# Stepwise changes to a nanobody directed at a PhnB-like domain-containing protein

The target is a PhnB-like domain-containing protein.

Target sequence: MPVTLNPYLNFRGTAREALEFYHAIFGGTLNISTFADFQASESPADADLVMHGQIDGADGLTIMAADVPAHMEYHGISGVSVSISGDDDAVIRGYWNGLSDGATVLQPLEVAPWGDAFGMLLDRFGASWLVNISGTAA

Starting nanobody, numbered sequentially along the chain: QVQLVESGGGLVQPGGSLRLSCAASRSLSSFAALGWYRQAPGKERESVASHFVLGFSYYADSVKGRFTISRDNAKNTVYLQMNSLKPEDTAVYYCTTMEMRTLVLSWGQGTQVTVSS

In silico complex, binder last:
Amino acid sequence: MPVTLNPYLNFRGTAREALEFYHAIFGGTLNISTFADFQASESPADADLVMHGQIDGADGLTIMAADVPAHMEYHGISGVSVSISGDDDAVIRGYWNGLSDGATVLQPLEVAPWGDAFGMLLDRFGASWLVNISGTAA
Amino acid sequence: QVQLVESGGGLVQPGGSLRLSCAASRSLSSFAALGWYRQAPGKERESVASHFVLGFSYYADSVKGRFTISRDNAKNTVYLQMNSLKPEDTAVYYCTTMEMRTLVLSWGQGTQVTVSS
């Protein structure tokens, strides 16, 4: 198999909601397995947590996610951002608009001095996103 | 499909130890979960031990402190070290993996463990 690289996002109990949110934005196929599906929950509270979930979107867009079980330490998502880049303005603005629902916008998606449109947000699940649209004059 | 081949089963006295091996036909890094299940005659298959991509392990209450799941990535092999074996541990033990991208489960053919005095 060829080497792949994609984000793997860790959540504290919200991974299903996050994946469903991202799936509505990016499309593609969503697959979710819980700890109960693998018969591996430490308690009833862990049973419905996401053991592994994945979106396989168009154009090779892949997002993976899981819940950290309640008895394990969780430090949130920090020090990393997921970057979306390309030159299809309509498609990328669609992603931005979807991600912005419930988000903290850190930098509005606007034309920067170097000519690209650039934006930054923290989504409602705590994931950080950067969006860049190249060649906005074309 | 991934191929899984278990070995290391056998007959052992109560209190004894066995180490089960499961050789996978692919890199262990391609799996979201690696696990050992068992099935005794007339009973449903049950999860015994699992190791997840996030790096933590699950053990059934009946085996905690006695069984250890581990892996050797260079050999694409998953292990189950079984100590302090009891007659209740008698079962066919199955290696299982869950594919990261498809979530498809794969199962080995099983290896018999018999614990009797």

All structures and outcomes here are computed predictions of binding, and none has been measured.

## 1. F52→R/Y58→A

The CDR2 changes F52→R/Y58→A are expected to reduce affinity sharply. In the starting nanobody, F52 lies against target F35, F38, A40 and M51, while Y58 covers target A40 and S41. The variant cannot be placed reliably on the target. A charge in a hydrophobic patch and the loss of aromatic surface are both plausible causes. The starting design remains the incumbent.

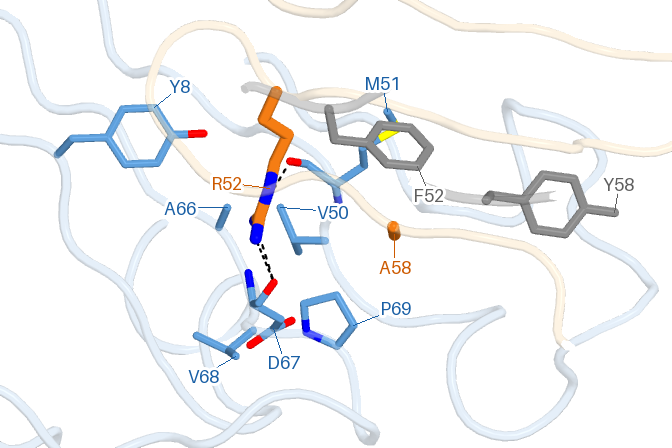
F52→R/Y58→A, with old side chains in gray, new ones in orange and target residues, including Y8, M51 and P69, in blue. In every panel, a dashed line is a polar contact in that particular model; only those that persist from model to model count as bonds in the text.

## 2. M100→K

With M100→K in CDR3, predicted affinity is essentially unchanged, and methionine stays. Both residues make a backbone hydrogen bond to target H52 and rest against target H52 and M64. The aliphatic stem of lysine probably substitutes for the methionine chain.

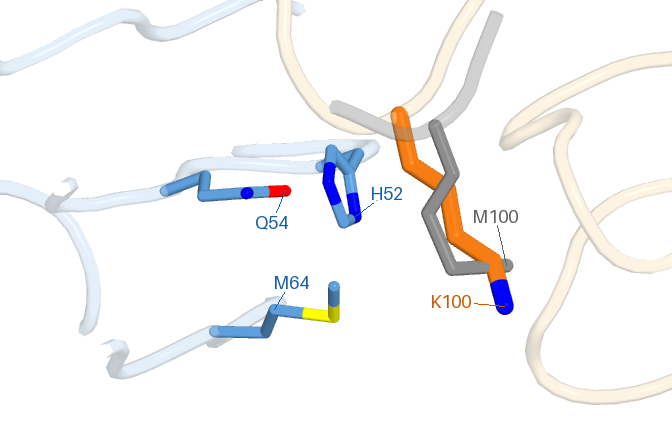
M100→K beside target H52, Q54 and M64.

## 3. A32→P/Y59→R

After A32→P/Y59→R, in CDR1 and CDR2, the modelled interface deteriorates and the pair is dropped. Proline keeps alanine's contact with target H52, and either residue at binder position 59 only grazes target E42. The losses lie elsewhere: binder L54 trades target Y8 and A66 for V68, and binder M98 leaves target F38. Proline may disturb the neighbouring loops, although its effect is not isolated.

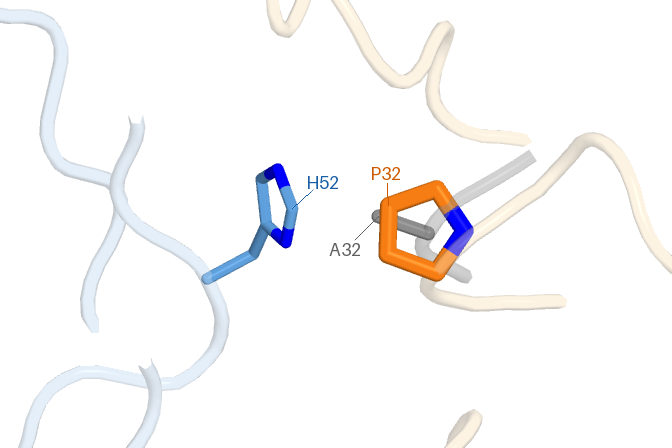
A32→P next to target H52.

## 4. S50→K/L54→Y

S50→K/L54→Y in CDR2 brings a large decrease in predicted affinity, so the incumbent stands. Binder S50 originally meets target F38, and binder L54 meets target Y8 and A66. The variant has no dependable binding geometry. Lysine may be hard to bury beside the target's phenyl ring, or tyrosine may be too bulky for the leucine site.

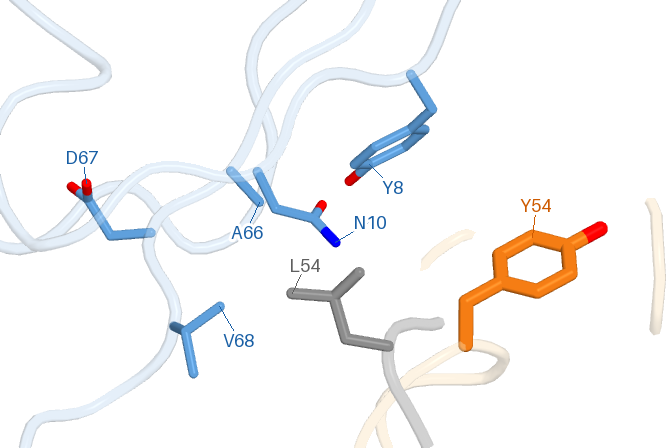
L54→Y, superimposed on the earlier design's pose, with target Y8, N10 and A66.

## 5. A32→L/Y58→F

Under A32→L/Y58→F, the modelled interface deteriorates severely, and neither change is kept. In the incumbent, A32 touches target H52 and Y58 lies over target A40 and S41, but the variant's placement is too uncertain to assign contacts. Phenylalanine removes only a hydroxyl, so crowding by leucine seems the likelier cause.

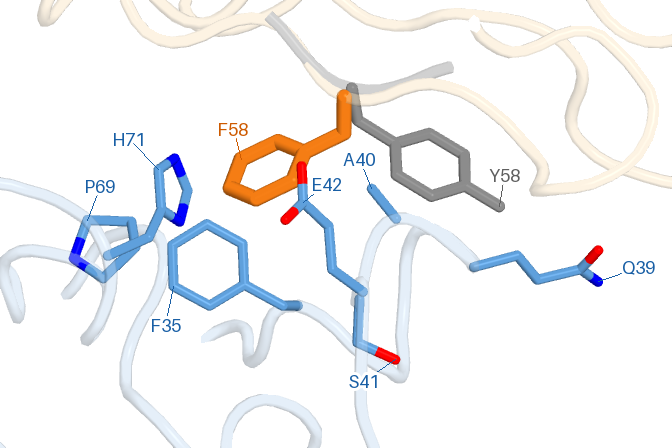
Y58→F with target Q39, A40, S41 and E42.

## 6. S57→N/Y58→F

S57→N/Y58→F in CDR2 leaves predicted affinity about level and is not adopted. Binder S57 only brushes target E42, and asparagine finds no lasting partner. Binder F58 preserves the packing on target A40 and S41 and adds E42. This tolerance strengthens the suspicion that A32→L caused the loss in step 5.

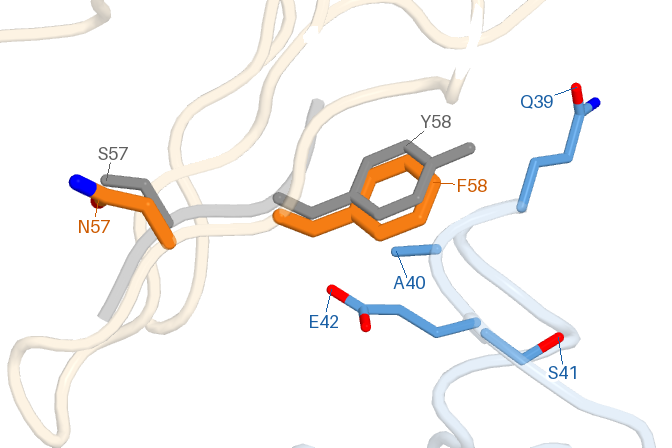
S57→N/Y58→F alongside target residues Q39 to E42.

## 7. F56→Y

The single CDR2 change F56→Y is expected to have little effect on affinity, and the incumbent is retained. Either ring sits against target F35, P69 and M72. The added hydroxyl appears to fit, but makes no hydrogen bond to the target here.

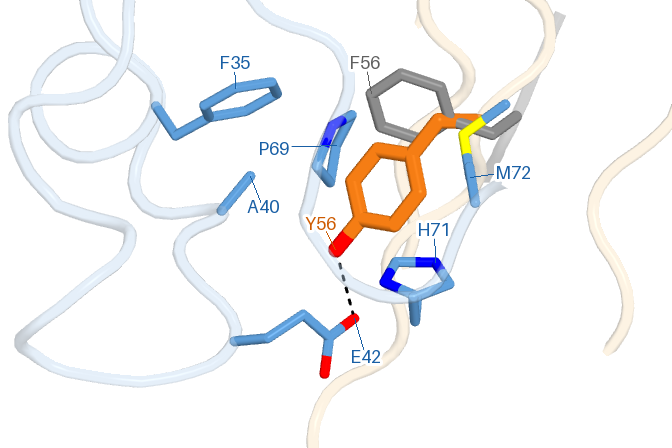
F56→Y among target F35, E42, P69 and M72.

## 8. Y58→L/M100→N

When Y58→L/M100→N is introduced, predicted affinity decreases and the variant is set aside. Binder position 58 shifts from target A40 and S41 to S41 and E42. Asparagine keeps the backbone hydrogen bond to target H52 but loses methionine's packing on H52 and M64. Although binder F56 gains target H71, binder L54 leaves target Y8, and framework K64 loses its salt bridge to target E42. Either smaller side chain could be responsible.

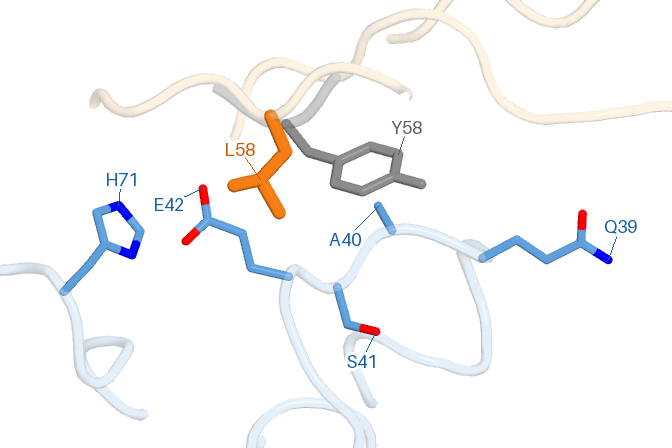
Y58→L near target A40, S41, E42 and H71.

## 9. F56→Y/R101→S

F56→Y/R101→S is expected to enhance affinity, and this variant becomes the incumbent. In CDR3, the arginine's salt bridge to target D56 gives way to a backbone hydrogen bond from S101 to target N31. Binder Y56 retains target F35, P69 and M72, adds H71, and both touches and hydrogen-bonds to target E42. Since F56→Y alone is neutral, the gain seems to need R101→S, acting either independently or together with the tyrosine.

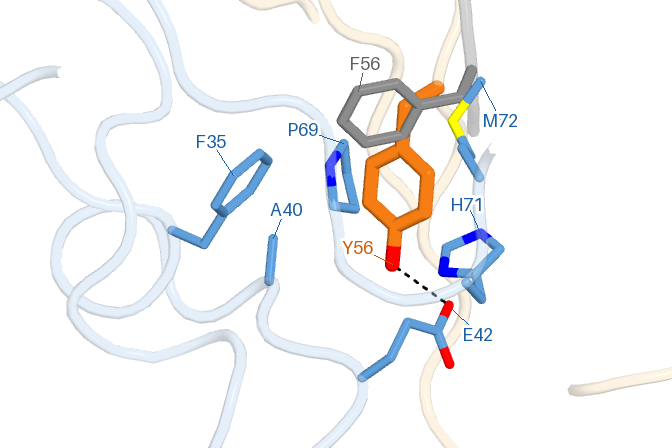
F56→Y with target F35, E42, P69, H71 and M72.

## 10. L34→M/M100→N

With L34→M/M100→N, the modelled interface deteriorates, and both changes are discarded. CDR1 position 34 hardly reaches target F38 with either residue. Asparagine again holds the backbone bond to target H52 while giving up packing on H52 and M64. In the framework, Y37 loses its packing on target F38, and S47 loses its backbone bond to target Q39. Taken with step 8, this suggests that a short polar side chain suits binder position 100 poorly.

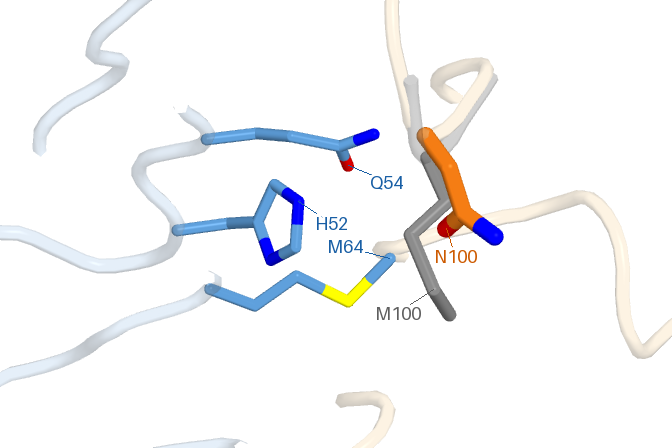
M100→N facing target H52, Q54 and M64.

## 11. S50→F/L105→Q

For S50→F/L105→Q, in CDR2 and CDR3, predicted affinity increases, and both changes are carried forward. Binder F50 meets target F38 as serine did, but offers an aromatic surface. Binder Q105 largely relinquishes leucine's contact with that ring, and binder T96 also leaves it.

Elsewhere, binder A32 gains target M51, binder L54 moves from target Y8 to N10, and the backbone bond of binder S101 switches from target N31 to Q54. Ring-to-ring packing is an attractive explanation, but neither change is tested alone.

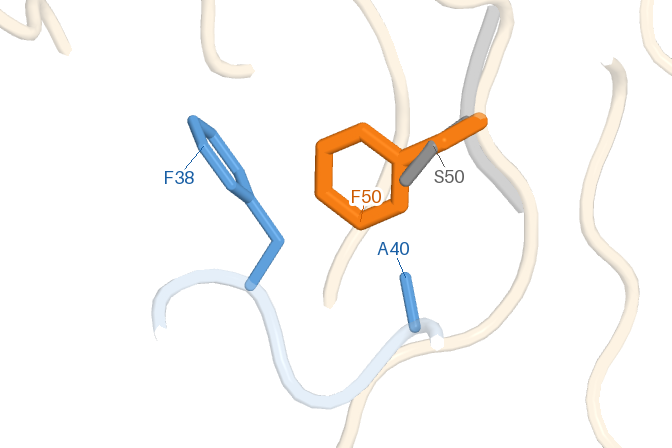
S50→F beside target F38 and A40.

## 12. V53→Y/Y58→Q

The CDR2 pair V53→Y/Y58→Q is expected to reduce affinity and is not retained. Binder position 53 contacts target Y8 either way. Binder Y58 covers target A40 and S41 and by now hydrogen-bonds to the backbone of target Q39, whereas glutamine only skims this loop. Binder S47 also loses its backbone bond to target Q39, and binder F52 parts from target A40. A looser hold on the loop may outweigh gains elsewhere, such as binder L103 meeting target S33.

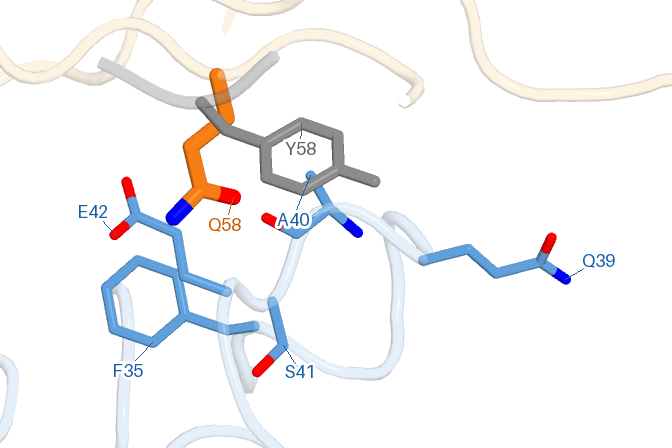
Y58→Q with target F35 and residues Q39 to E42.

## 13. S101→T

S101→T makes no appreciable difference to predicted affinity, so serine stays. The backbone hydrogen bond to target Q54 is replaced by glancing contact with Q54 and M64, and binder L103 loses target H52. These interactions apparently matter little in this setting.

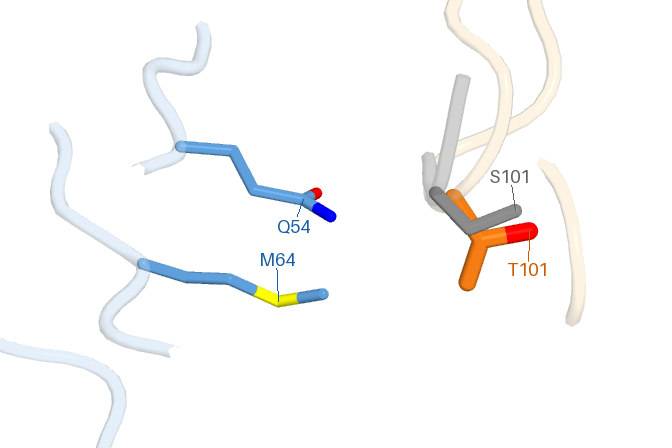
S101→T near target Q54 and M64.

## 14. F52→L

With F52→L alone, predicted affinity decreases, and phenylalanine is kept. Leucine still reaches target F35 and M51 but no longer F38 or A40. Other contacts rearrange, with binder Y37 shifting its packing from target F38 to Q39. Hydrophobicity alone seems insufficient: the broad ring is probably needed to span this patch.

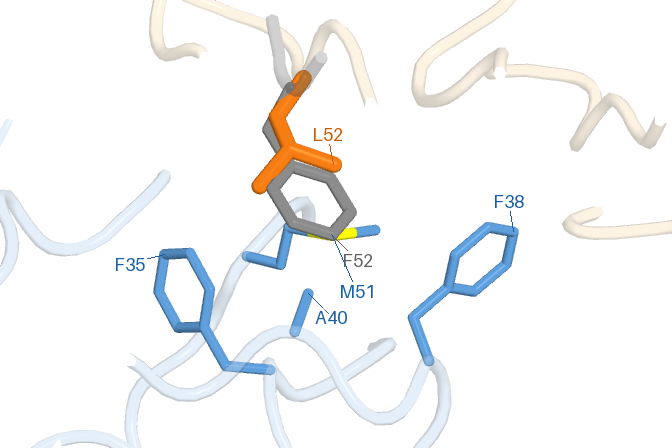
F52→L among target F35, F38, A40 and M51.

## 15. L103→F

Following L103→F in CDR3, the modelled interface improves, giving a new incumbent. Leucine contacts target N31, I32 and H52. Phenylalanine keeps these and extends to target S33, G53 and Q54, although binder M98 loses target M51. The gain belongs to this single change, probably because a flat ring covers the target's strands more fully than a branched chain does.

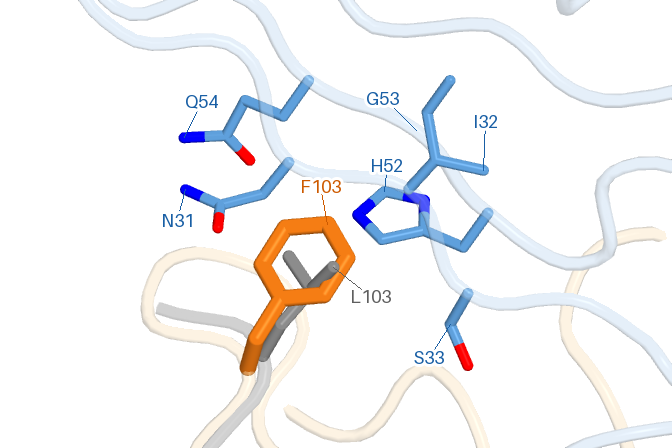
L103→F against target N31 to S33 and H52 to Q54.

## 16. Y56→F/M100→L

Under Y56→F/M100→L, predicted affinity holds roughly steady, and the incumbent remains. Binder F56 keeps tyrosine's packing but lacks the hydrogen bond to target E42. Binder L100 reproduces methionine's contacts with target H52 and M64, while binder A32 and V53 lose target M51. Unless the changes offset each other, the hydroxyl is dispensable and leucine is an adequate replacement for methionine.

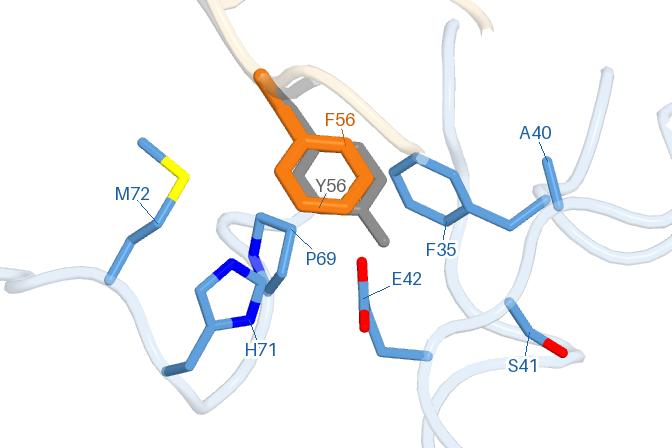
Y56→F beside target F35, E42, P69, H71 and M72.

## 17. A33→I/L54→D

A33→I/L54→D, in CDR1 and CDR2, is expected to reduce affinity and is not adopted. Isoleucine adds target M51 to alanine's contact with F38, but binder F50 and F52 both lose that target ring, suggesting that the larger residue displaces them. Aspartate scarcely reaches target N10 and A66, where leucine packed, and its charge may be costly to desolvate. The two effects cannot be separated.

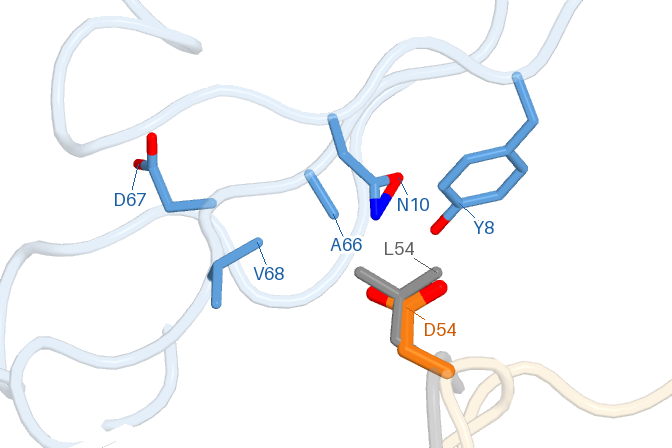
L54→D with target Y8, N10 and A66.

## The resulting design and what the predictions favor

The best design is the incumbent from step 15, carrying S50→F/F56→Y/R101→S/L103→F/L105→Q. Its predicted affinity is far higher than that of the starting nanobody, and its interface is modelled with confidence.

Final sequence: QVQLVESGGGLVQPGGSLRLSCAASRSLSSFAALGWYRQAPGKERESVAFHFVLGYSYYADSVKGRFTISRDNAKNTVYLQMNSLKPEDTAVYYCTTMEMSTFVQSWGQGTQVTVSS

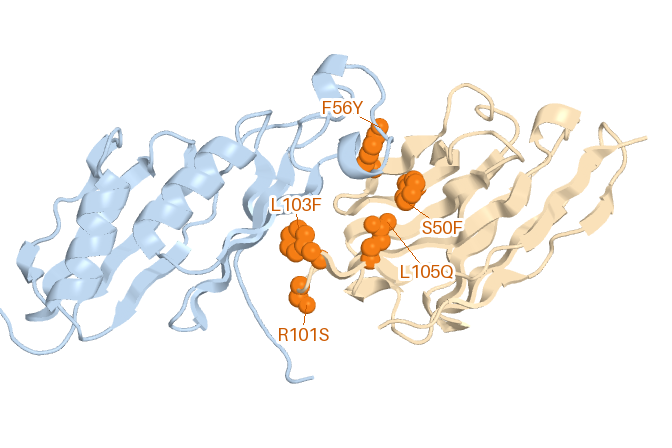
The final complex, with the target in pale blue, the binder in pale orange and side chains that differ from the start as orange spheres.

The predictions favor aromatic coverage of two target surfaces. Around target F35, F38 and M51, binder F52 does better than leucine, with F50 joining it at the F38 ring. On the strands bearing target N31 to S33 and H52 to Q54, binder F103 likewise outperforms leucine.

In supporting roles, the binder accepts phenylalanine or tyrosine at 56 and 58, a side chain with substantial aliphatic surface at 100, and serine or threonine at 101, where the original salt bridge is unnecessary. Framework Y37, S47 and K64 supply polar contacts to target F38, Q39 and E42, respectively.

The predictions disfavor replacing the binder's alanines at 32 and 33 with larger residues, placing charge at 50, 52 or 54, enlarging L54 to tyrosine, removing the ring at 58, and using asparagine at 100. These cautions come from paired changes, so they are less certain than the preference for phenylalanine at binder positions 52 and 103.